The target was the bacterial cell division protein ZapA: MAKINKVEVEIFGNTYTIRGDEDPKYIKEVAEYVDKEMRQITERIPNLSTDKVAILVALNIADEFFKMKEFISKKIAFLVKKIDEELKEPG

The starting design was a nanobody: QVQLVESGGGLVQAGGSLRLSCAASGFPVIINDSAWYRQAPGKEREWVAAILGLEGSTRYADSVKGRFTISRDNAKNTVYLQMNSLKPEDTAVYYCNVERKRIYVGAIDYWGQGTQVTVSA

Residues are numbered sequentially along each chain, not by an antibody scheme. All structures and binding outcomes here came from computation, not measurement.

The nanobody lay against a mostly helical surface. In CDR3, Arg100 and Arg102 formed salt bridges with target Glu37 and Glu64, while Ile103, Tyr104 and Val105 covered a patch including target Ile45, Leu56 and Leu59. Binder Ile108 and Tyr110 met target Gln40, and CDR1 and CDR2 rested around target Met68 and Phe71. This design was the first reference, the best design so far, against which each variant was built and judged.

## Variant 1

After p.Ile103Leu, p.Ile108Thr and p.Tyr110Gln in CDR3, the binder showed a predicted loss in affinity relative to the reference. Ile103 had nestled against target Leu59, Asn60 and Asp63, Ile108 had touched target Gln40, and Tyr110 had hydrogen-bonded to it. The variant could not be placed reliably, so its contacts were unknown and no single mutation could be blamed.

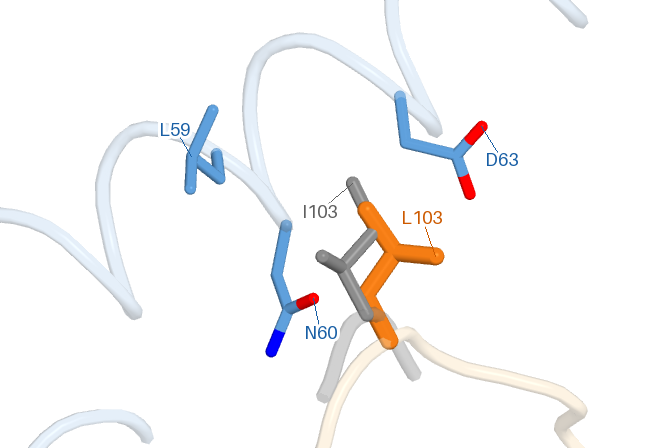
p.Ile103Leu beside target Leu59, Asn60 and Asp63, with the old side chain gray, the new one orange and target residues blue. Throughout, dashed lines are the polar contacts of just the one model drawn; some don't hold up in repeat predictions, and the text doesn't count them.

## Variant 2

With p.Arg100Tyr, p.Ala107Pro and p.Ile108Val in CDR3, modelled affinity was lower than the reference's. No dependable pose emerged. Tyrosine could not reproduce Arg100's charge pairing with target Glu37 and Glu64, a plausible cost, although proline also constrained the loop near target Arg44 and valine offered target Gln40 less surface.

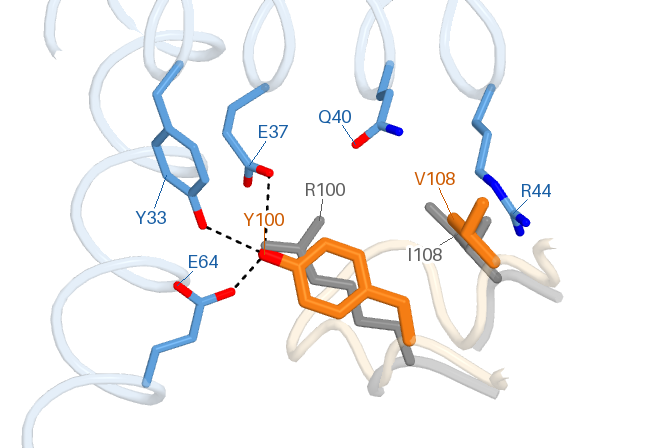
p.Arg100Tyr and p.Ile108Val with target Tyr33, Glu37, Gln40, Arg44 and Glu64.

## Variant 3

For the variant combining p.Leu54Arg in CDR2 with p.Ile103Lys and p.Tyr110Glu in CDR3, predicted affinity declined. Its position on the target was uncertain. Charges had replaced side chains lying against target Glu70 and Phe71, around target Leu59, and at target Gln40, respectively. Burying those charges may have been costly, even with acidic target residues nearby.

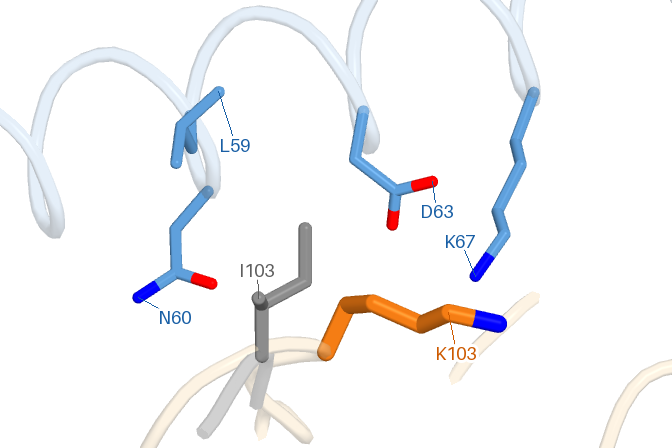
p.Ile103Lys with target Leu59, Asn60, Asp63 and Lys67.

## Variant 4

When p.Pro28Ser in CDR1 and p.Tyr104Asn and p.Ile108Phe in CDR3 were engineered in, the target was predicted to find the binder an essentially unchanged partner. Ser28 only grazed target Met68, and Asn104 gave up most of tyrosine's contact with target Ile45 and Leu56. Phe108, however, reached target Arg44 as well as Gln40. Gains and losses may have cancelled, and the reference stayed.

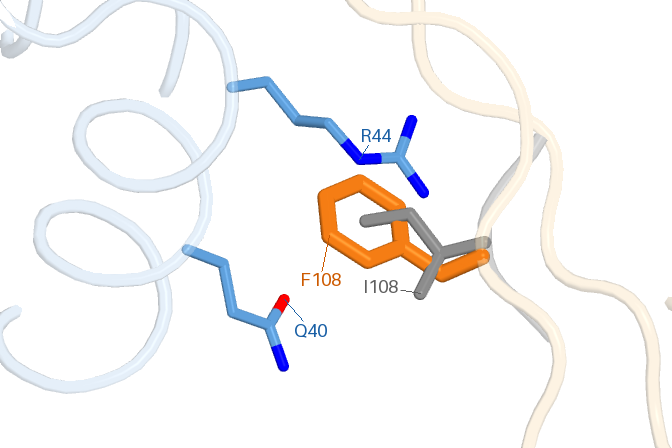
p.Ile108Phe with target Gln40 and Arg44.

## Variant 5

After p.Ile103Leu, p.Tyr104Arg and p.Val105Pro, computed affinity fell below the reference's. These adjacent CDR3 positions had covered the patch from target Arg44 and Ile45 to Leu59 and Asn60. No trustworthy pose was obtained, but adding both a charge and a backbone constraint may have spoiled the fit to this partly hydrophobic surface.

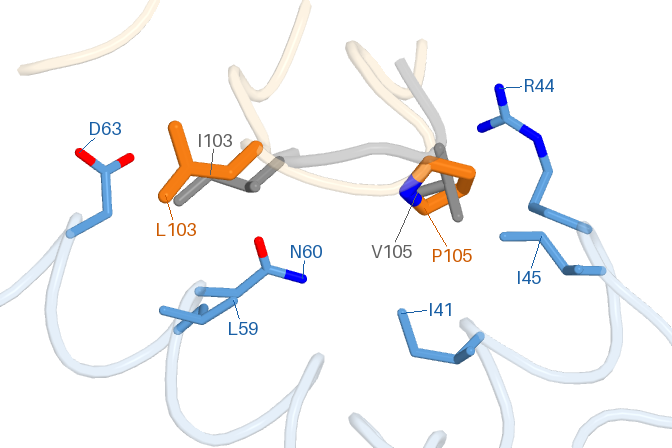
p.Ile103Leu and p.Val105Pro with target Ile41, Arg44, Ile45, Leu59, Asn60 and Asp63.

## Variant 6

The variant carrying p.Ile31Pro in CDR1 and p.Arg102Tyr and p.Val105Thr in CDR3 seemingly had lower affinity in the model. Its binding mode was unresolved. Ile31 had leaned on target Glu64, Lys67 and Met68, Arg102 had paired with the target glutamates, and Val105 had touched target Arg44 and Ile45. Lost charge or lost nonpolar packing could each have contributed.

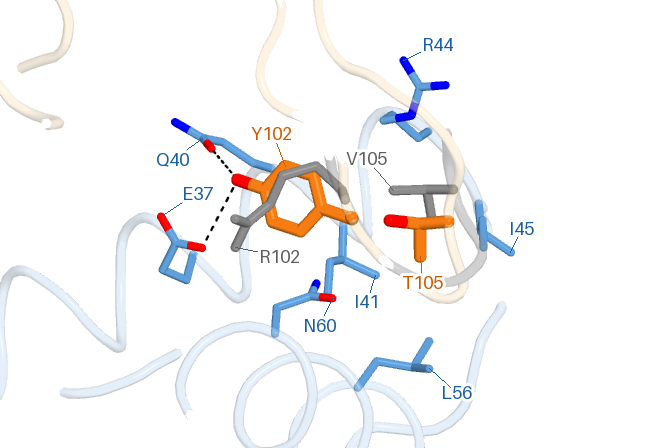
p.Arg102Tyr and p.Val105Thr with target Glu37, Gln40, Ile41, Arg44, Ile45, Leu56 and Asn60.

## Variant 7

With p.Arg102His alone, predicted affinity declined. Arginine had bridged target Glu37 and Glu64 while lying against Asn60, and the histidine variant found no convincing pose. Histidine is shorter and mostly uncharged at neutral pH, so this isolated mutation suggested that the acidic site needed arginine's reach, its charge, or both.

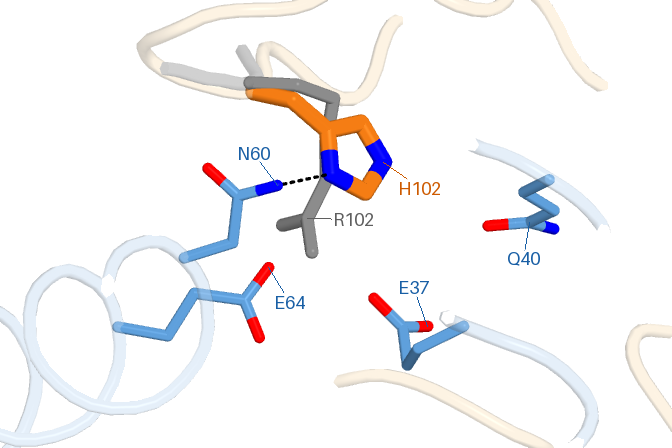
p.Arg102His with target Glu37, Gln40, Asn60 and Glu64.

## Variant 8

Given p.Ile108Phe alone, the binder was expected to be a tighter partner and became the reference. Isoleucine had contacted target Gln40, whereas phenylalanine spanned Gln40 and Arg44. A flat ring can lie along such long polar side chains, which probably explained the gain. It also implied that the other mutations in variant 4 had together offset this benefit.

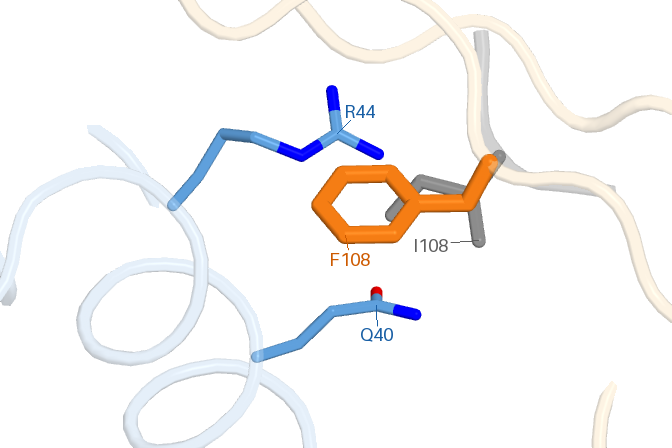
p.Ile108Phe on its own, beside target Gln40 and Arg44.

## Variant 9

After p.Val29Leu and p.Ile31Phe in CDR1 and p.Ala107Val in CDR3, the binder showed a predicted gain in affinity, and all were carried forward. Position 29 still made no lasting target contact. Phe31 kept target Glu64 and Met68 but left Lys67, and Val107 retained a backbone hydrogen bond to target Arg44.

Nearby, binder Pro28 moved from target Met68 to Tyr33, Leu54 traded target Glu70 for Lys67, and Glu55 replaced Ile30 against target Phe71. The loops may have settled more favorably, but no mutation could be credited individually.

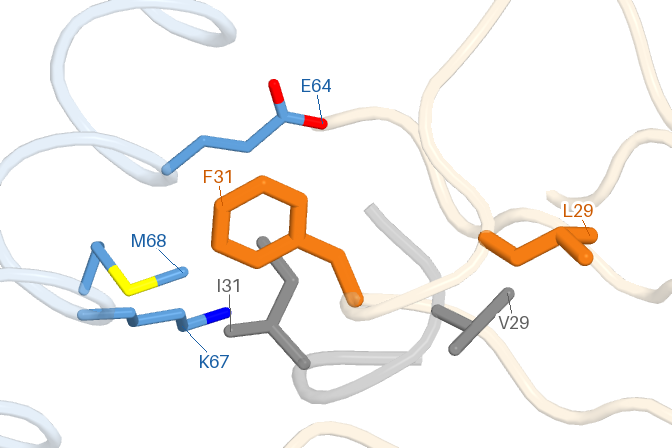
p.Ile31Phe and p.Val29Leu with target Glu64, Lys67 and Met68.

## Variant 10

With p.Phe31Asn, p.Arg100His and p.Val107Trp, modelled affinity was far lower than the new reference's. The complex could not be modelled with confidence. The mutations removed a ring from target Glu64 and Met68, took away Arg100's salt bridges and its hydrogen bonds to target Tyr33 and Gln40, and added bulk near target Arg44. Any of these could have mattered.

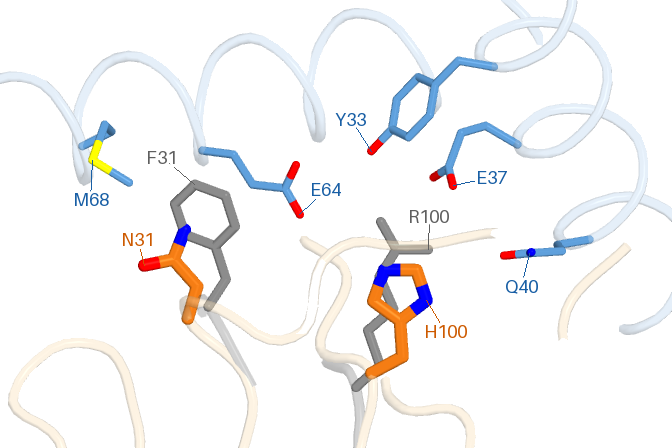
p.Arg100His and p.Phe31Asn, laid onto the earlier design's pose, with target Tyr33, Glu37, Gln40, Glu64 and Met68.

## Variant 11

For p.Gly26Leu and p.Pro28Leu in CDR1 with p.Arg100Leu in CDR3, predicted affinity declined. Leu26 picked up target Lys36, Leu28 stayed on target Tyr33, and binder Tyr104 shifted from target Ile45 to Leu59. Leu100 merely brushed target Gln40, with none of arginine's polar bonds. Their loss was the likeliest cause, consistent with the other replacements of Arg100.

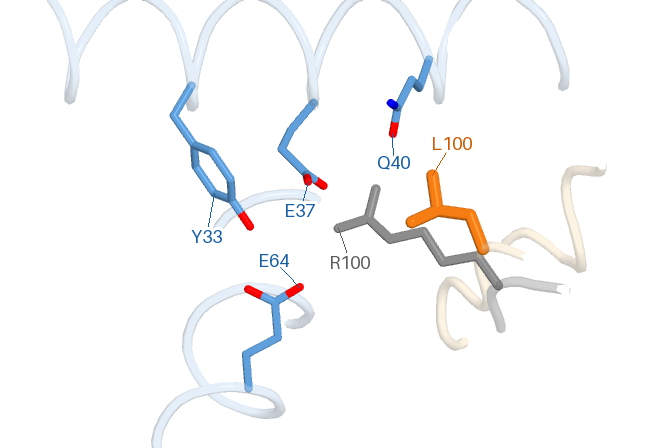
p.Arg100Leu with target Tyr33, Glu37, Gln40 and Glu64.

## Variant 12

With p.Pro28Asp, p.Ile103Gly and p.Tyr104Asp engineered in, the binder was predicted to be a much looser partner. No credible pose remained. Glycine removed the side chain that had met target Asn60 and Asp63, while aspartates replaced residues facing target Tyr33, Ile45 and Leu56. Negative charge probably suited those largely nonpolar neighbors poorly.

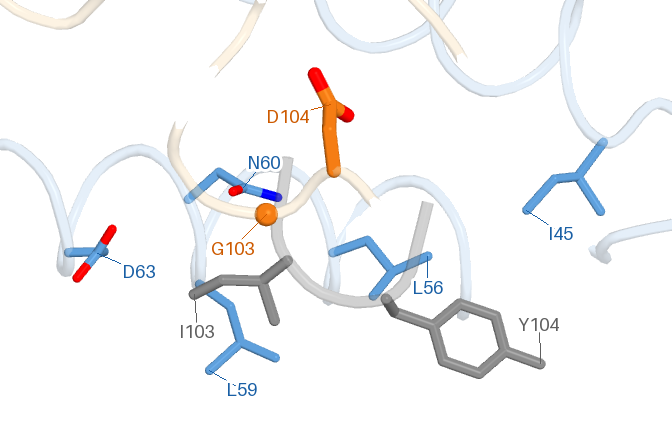
p.Ile103Gly and p.Tyr104Asp, laid onto the earlier design's pose, with target Ile45, Leu56, Leu59, Asn60 and Asp63.

## Variant 13

After p.Phe108Tyr, the binder showed approximate parity with the reference in computed affinity. Tyrosine stayed against target Gln40 and hydrogen-bonded to the backbone of Gln40 and Ile41, but no longer lay on Arg44. Binder Tyr110 also regained its hydrogen bond to target Gln40. Polar bonds apparently compensated for lost packing, and Phe108 was retained.

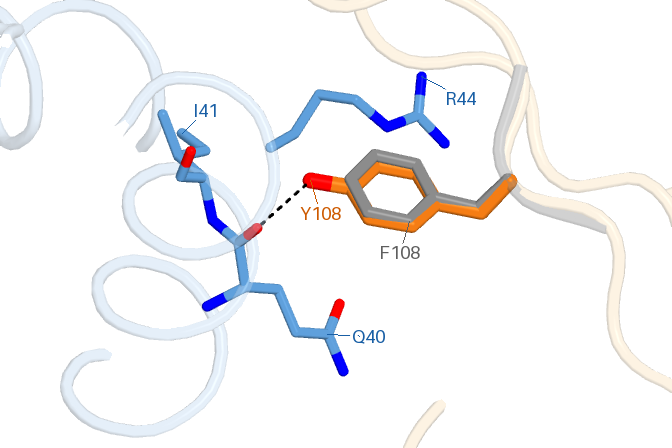
p.Phe108Tyr with target Gln40, Ile41 and Arg44.

## Variant 14

With p.Glu55Gly in CDR2, modelled affinity was about the same, and the mutation was not kept. Glutamate had rested on target Phe71, which glycine hardly reached, while framework Val2 gained contact with target Gln40. Glu55's original salt bridge to target Lys74 was already absent from the reference, so this side chain seemed to contribute little.

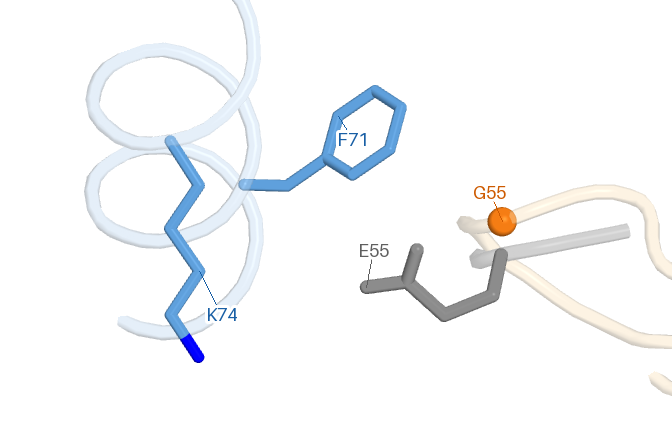
p.Glu55Gly with target Phe71 and Lys74.

## Variant 15

For p.Asn32Ala in CDR1 with p.Glu99Lys and p.Tyr104Gly in CDR3, predicted affinity improved, making this the reference. Positions 32 and 99 had no persistent target contact before or after, and Gly104 surrendered most of the packing against target Ile45 and Leu56. Binder Val2 and the Gly26 backbone engaged target Gln40, while Arg100 lost its bond to target Tyr33 and Ile103 its packing against target Asn60.

The contacts did not readily explain the gain. Glycine may have relaxed the loop, or Lys99 may have complemented the acidic surface from a distance, but neither was tested alone.

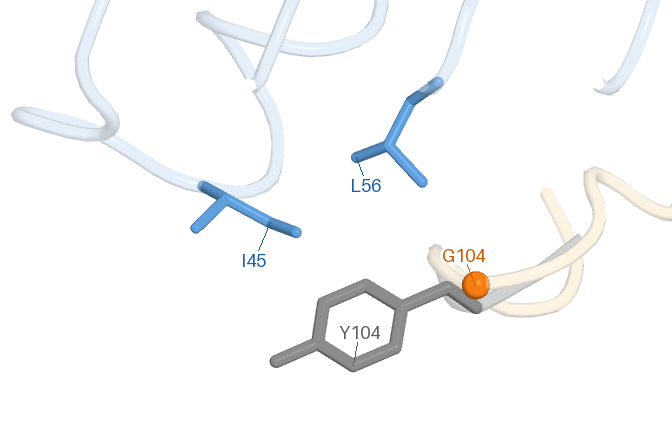
p.Tyr104Gly with target Ile45 and Leu56.

## Variant 16

Given p.Val107Pro alone, the binder was expected to be a far looser partner. The backbone hydrogen bond to target Arg44 survived, so the contacts offered no explanation. Proline restricts backbone angles and lacks an amide hydrogen, and it may have strained CDR3 where alanine and valine had not.

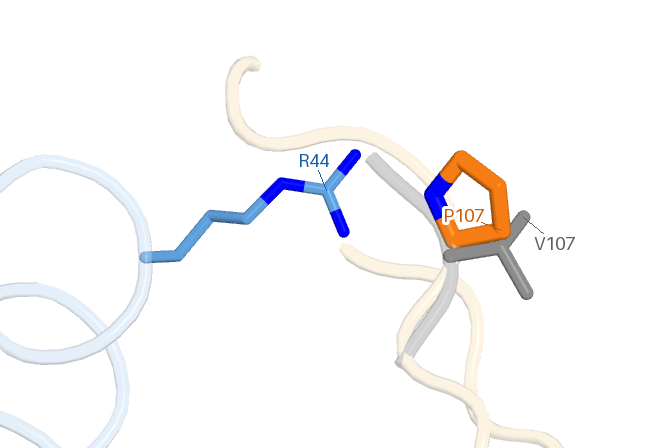
p.Val107Pro with target Arg44.

## Variant 17

After p.Gly26Ala, p.Gly104Val and p.Phe108Leu, the binder showed a large predicted loss in affinity. Val104 contacted target Ile41, Leu56, Leu59 and Asn60, with a backbone bond to Asn60, and binder Arg100 and Tyr110 recovered hydrogen bonds to target Tyr33 and Gln40, respectively. However, Ala26 lost the backbone bond to target Gln40, and Leu108 and Val2 also left that residue. Weaker packing around Gln40, or loop strain from replacing glycines, may have outweighed the new contacts.

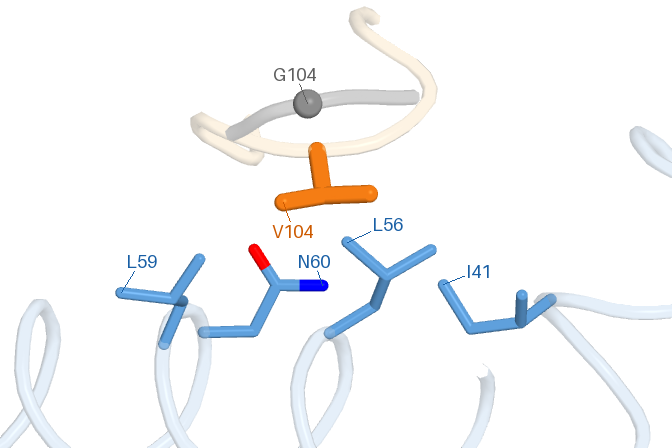
p.Gly104Val with target Ile41, Leu56, Leu59 and Asn60.

## Variant 18

With p.Phe31Lys, p.Lys101Asn and p.Arg102Val, modelled affinity was far lower than the reference's. Lys31 gained a salt bridge to target Glu64 and a hydrogen bond to Tyr33, but left Met68. Position 101 remained marginal, and binder Val2 and Pro28 lost their contacts. Val102 could not pair with target Glu37 or Glu64. In light of variant 7, losing this arginine probably contributed, and the new lysine did not make up for it.

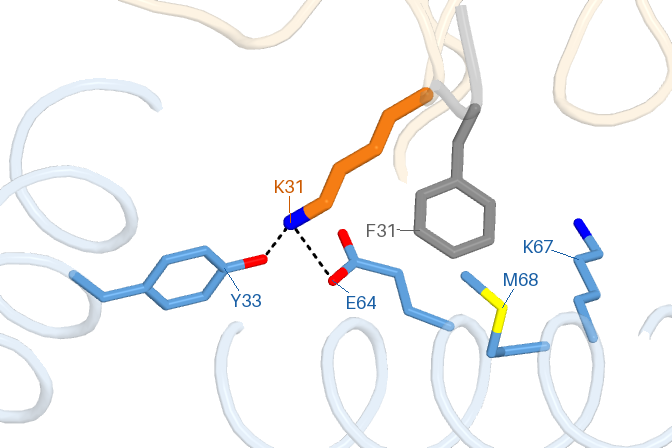
p.Phe31Lys with target Tyr33, Glu64, Lys67 and Met68.

## The resulting design

Variant 15 was the best overall, with a confidently modelled interface and predicted binding far better than the start's. It carried p.Val29Leu, p.Ile31Phe, p.Asn32Ala, p.Glu99Lys, p.Tyr104Gly, p.Ala107Val and p.Ile108Phe.

Its sequence was: QVQLVESGGGLVQAGGSLRLSCAASGFPLIFADSAWYRQAPGKEREWVAAILGLEGSTRYADSVKGRFTISRDNAKNTVYLQMNSLKPEDTAVYYCNVKRKRIGVGVFDYWGQGTQVTVSA

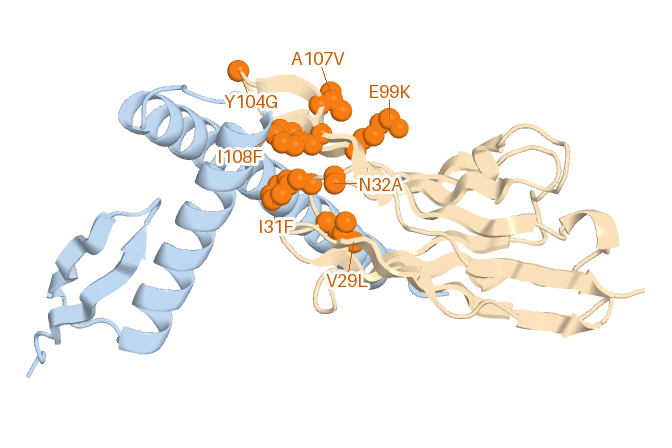
The final complex, with the target pale blue, the binder pale orange and side chains that differ from the start as orange spheres.

## What the predictions favored

The predictions favored arginines at binder positions 100 and 102, facing target Glu37 and Glu64. Every variant replacing either fared worse, though only position 102 was tested alone. They also favored an aromatic ring at binder 108 against target Gln40, where phenylalanine beat isoleucine and tyrosine did about as well as phenylalanine.

On evidence from combined mutations, they favored nonpolar side chains around these anchors: binder Ile103 at target Leu59 and Asp63, Val105 at target Ile41, Arg44 and Ile45, Phe31 at target Met68, and Leu54 at target Phe71. Binder position 104 did not need a large side chain, and Glu55 appeared dispensable.

The clearest things to avoid were removing the charge and reach of binder Arg102 and placing proline at binder 107. More tentatively, the predictions disfavored charges at binder 103 or 104, and replacing binder Gly26, whose backbone bonded to target Gln40.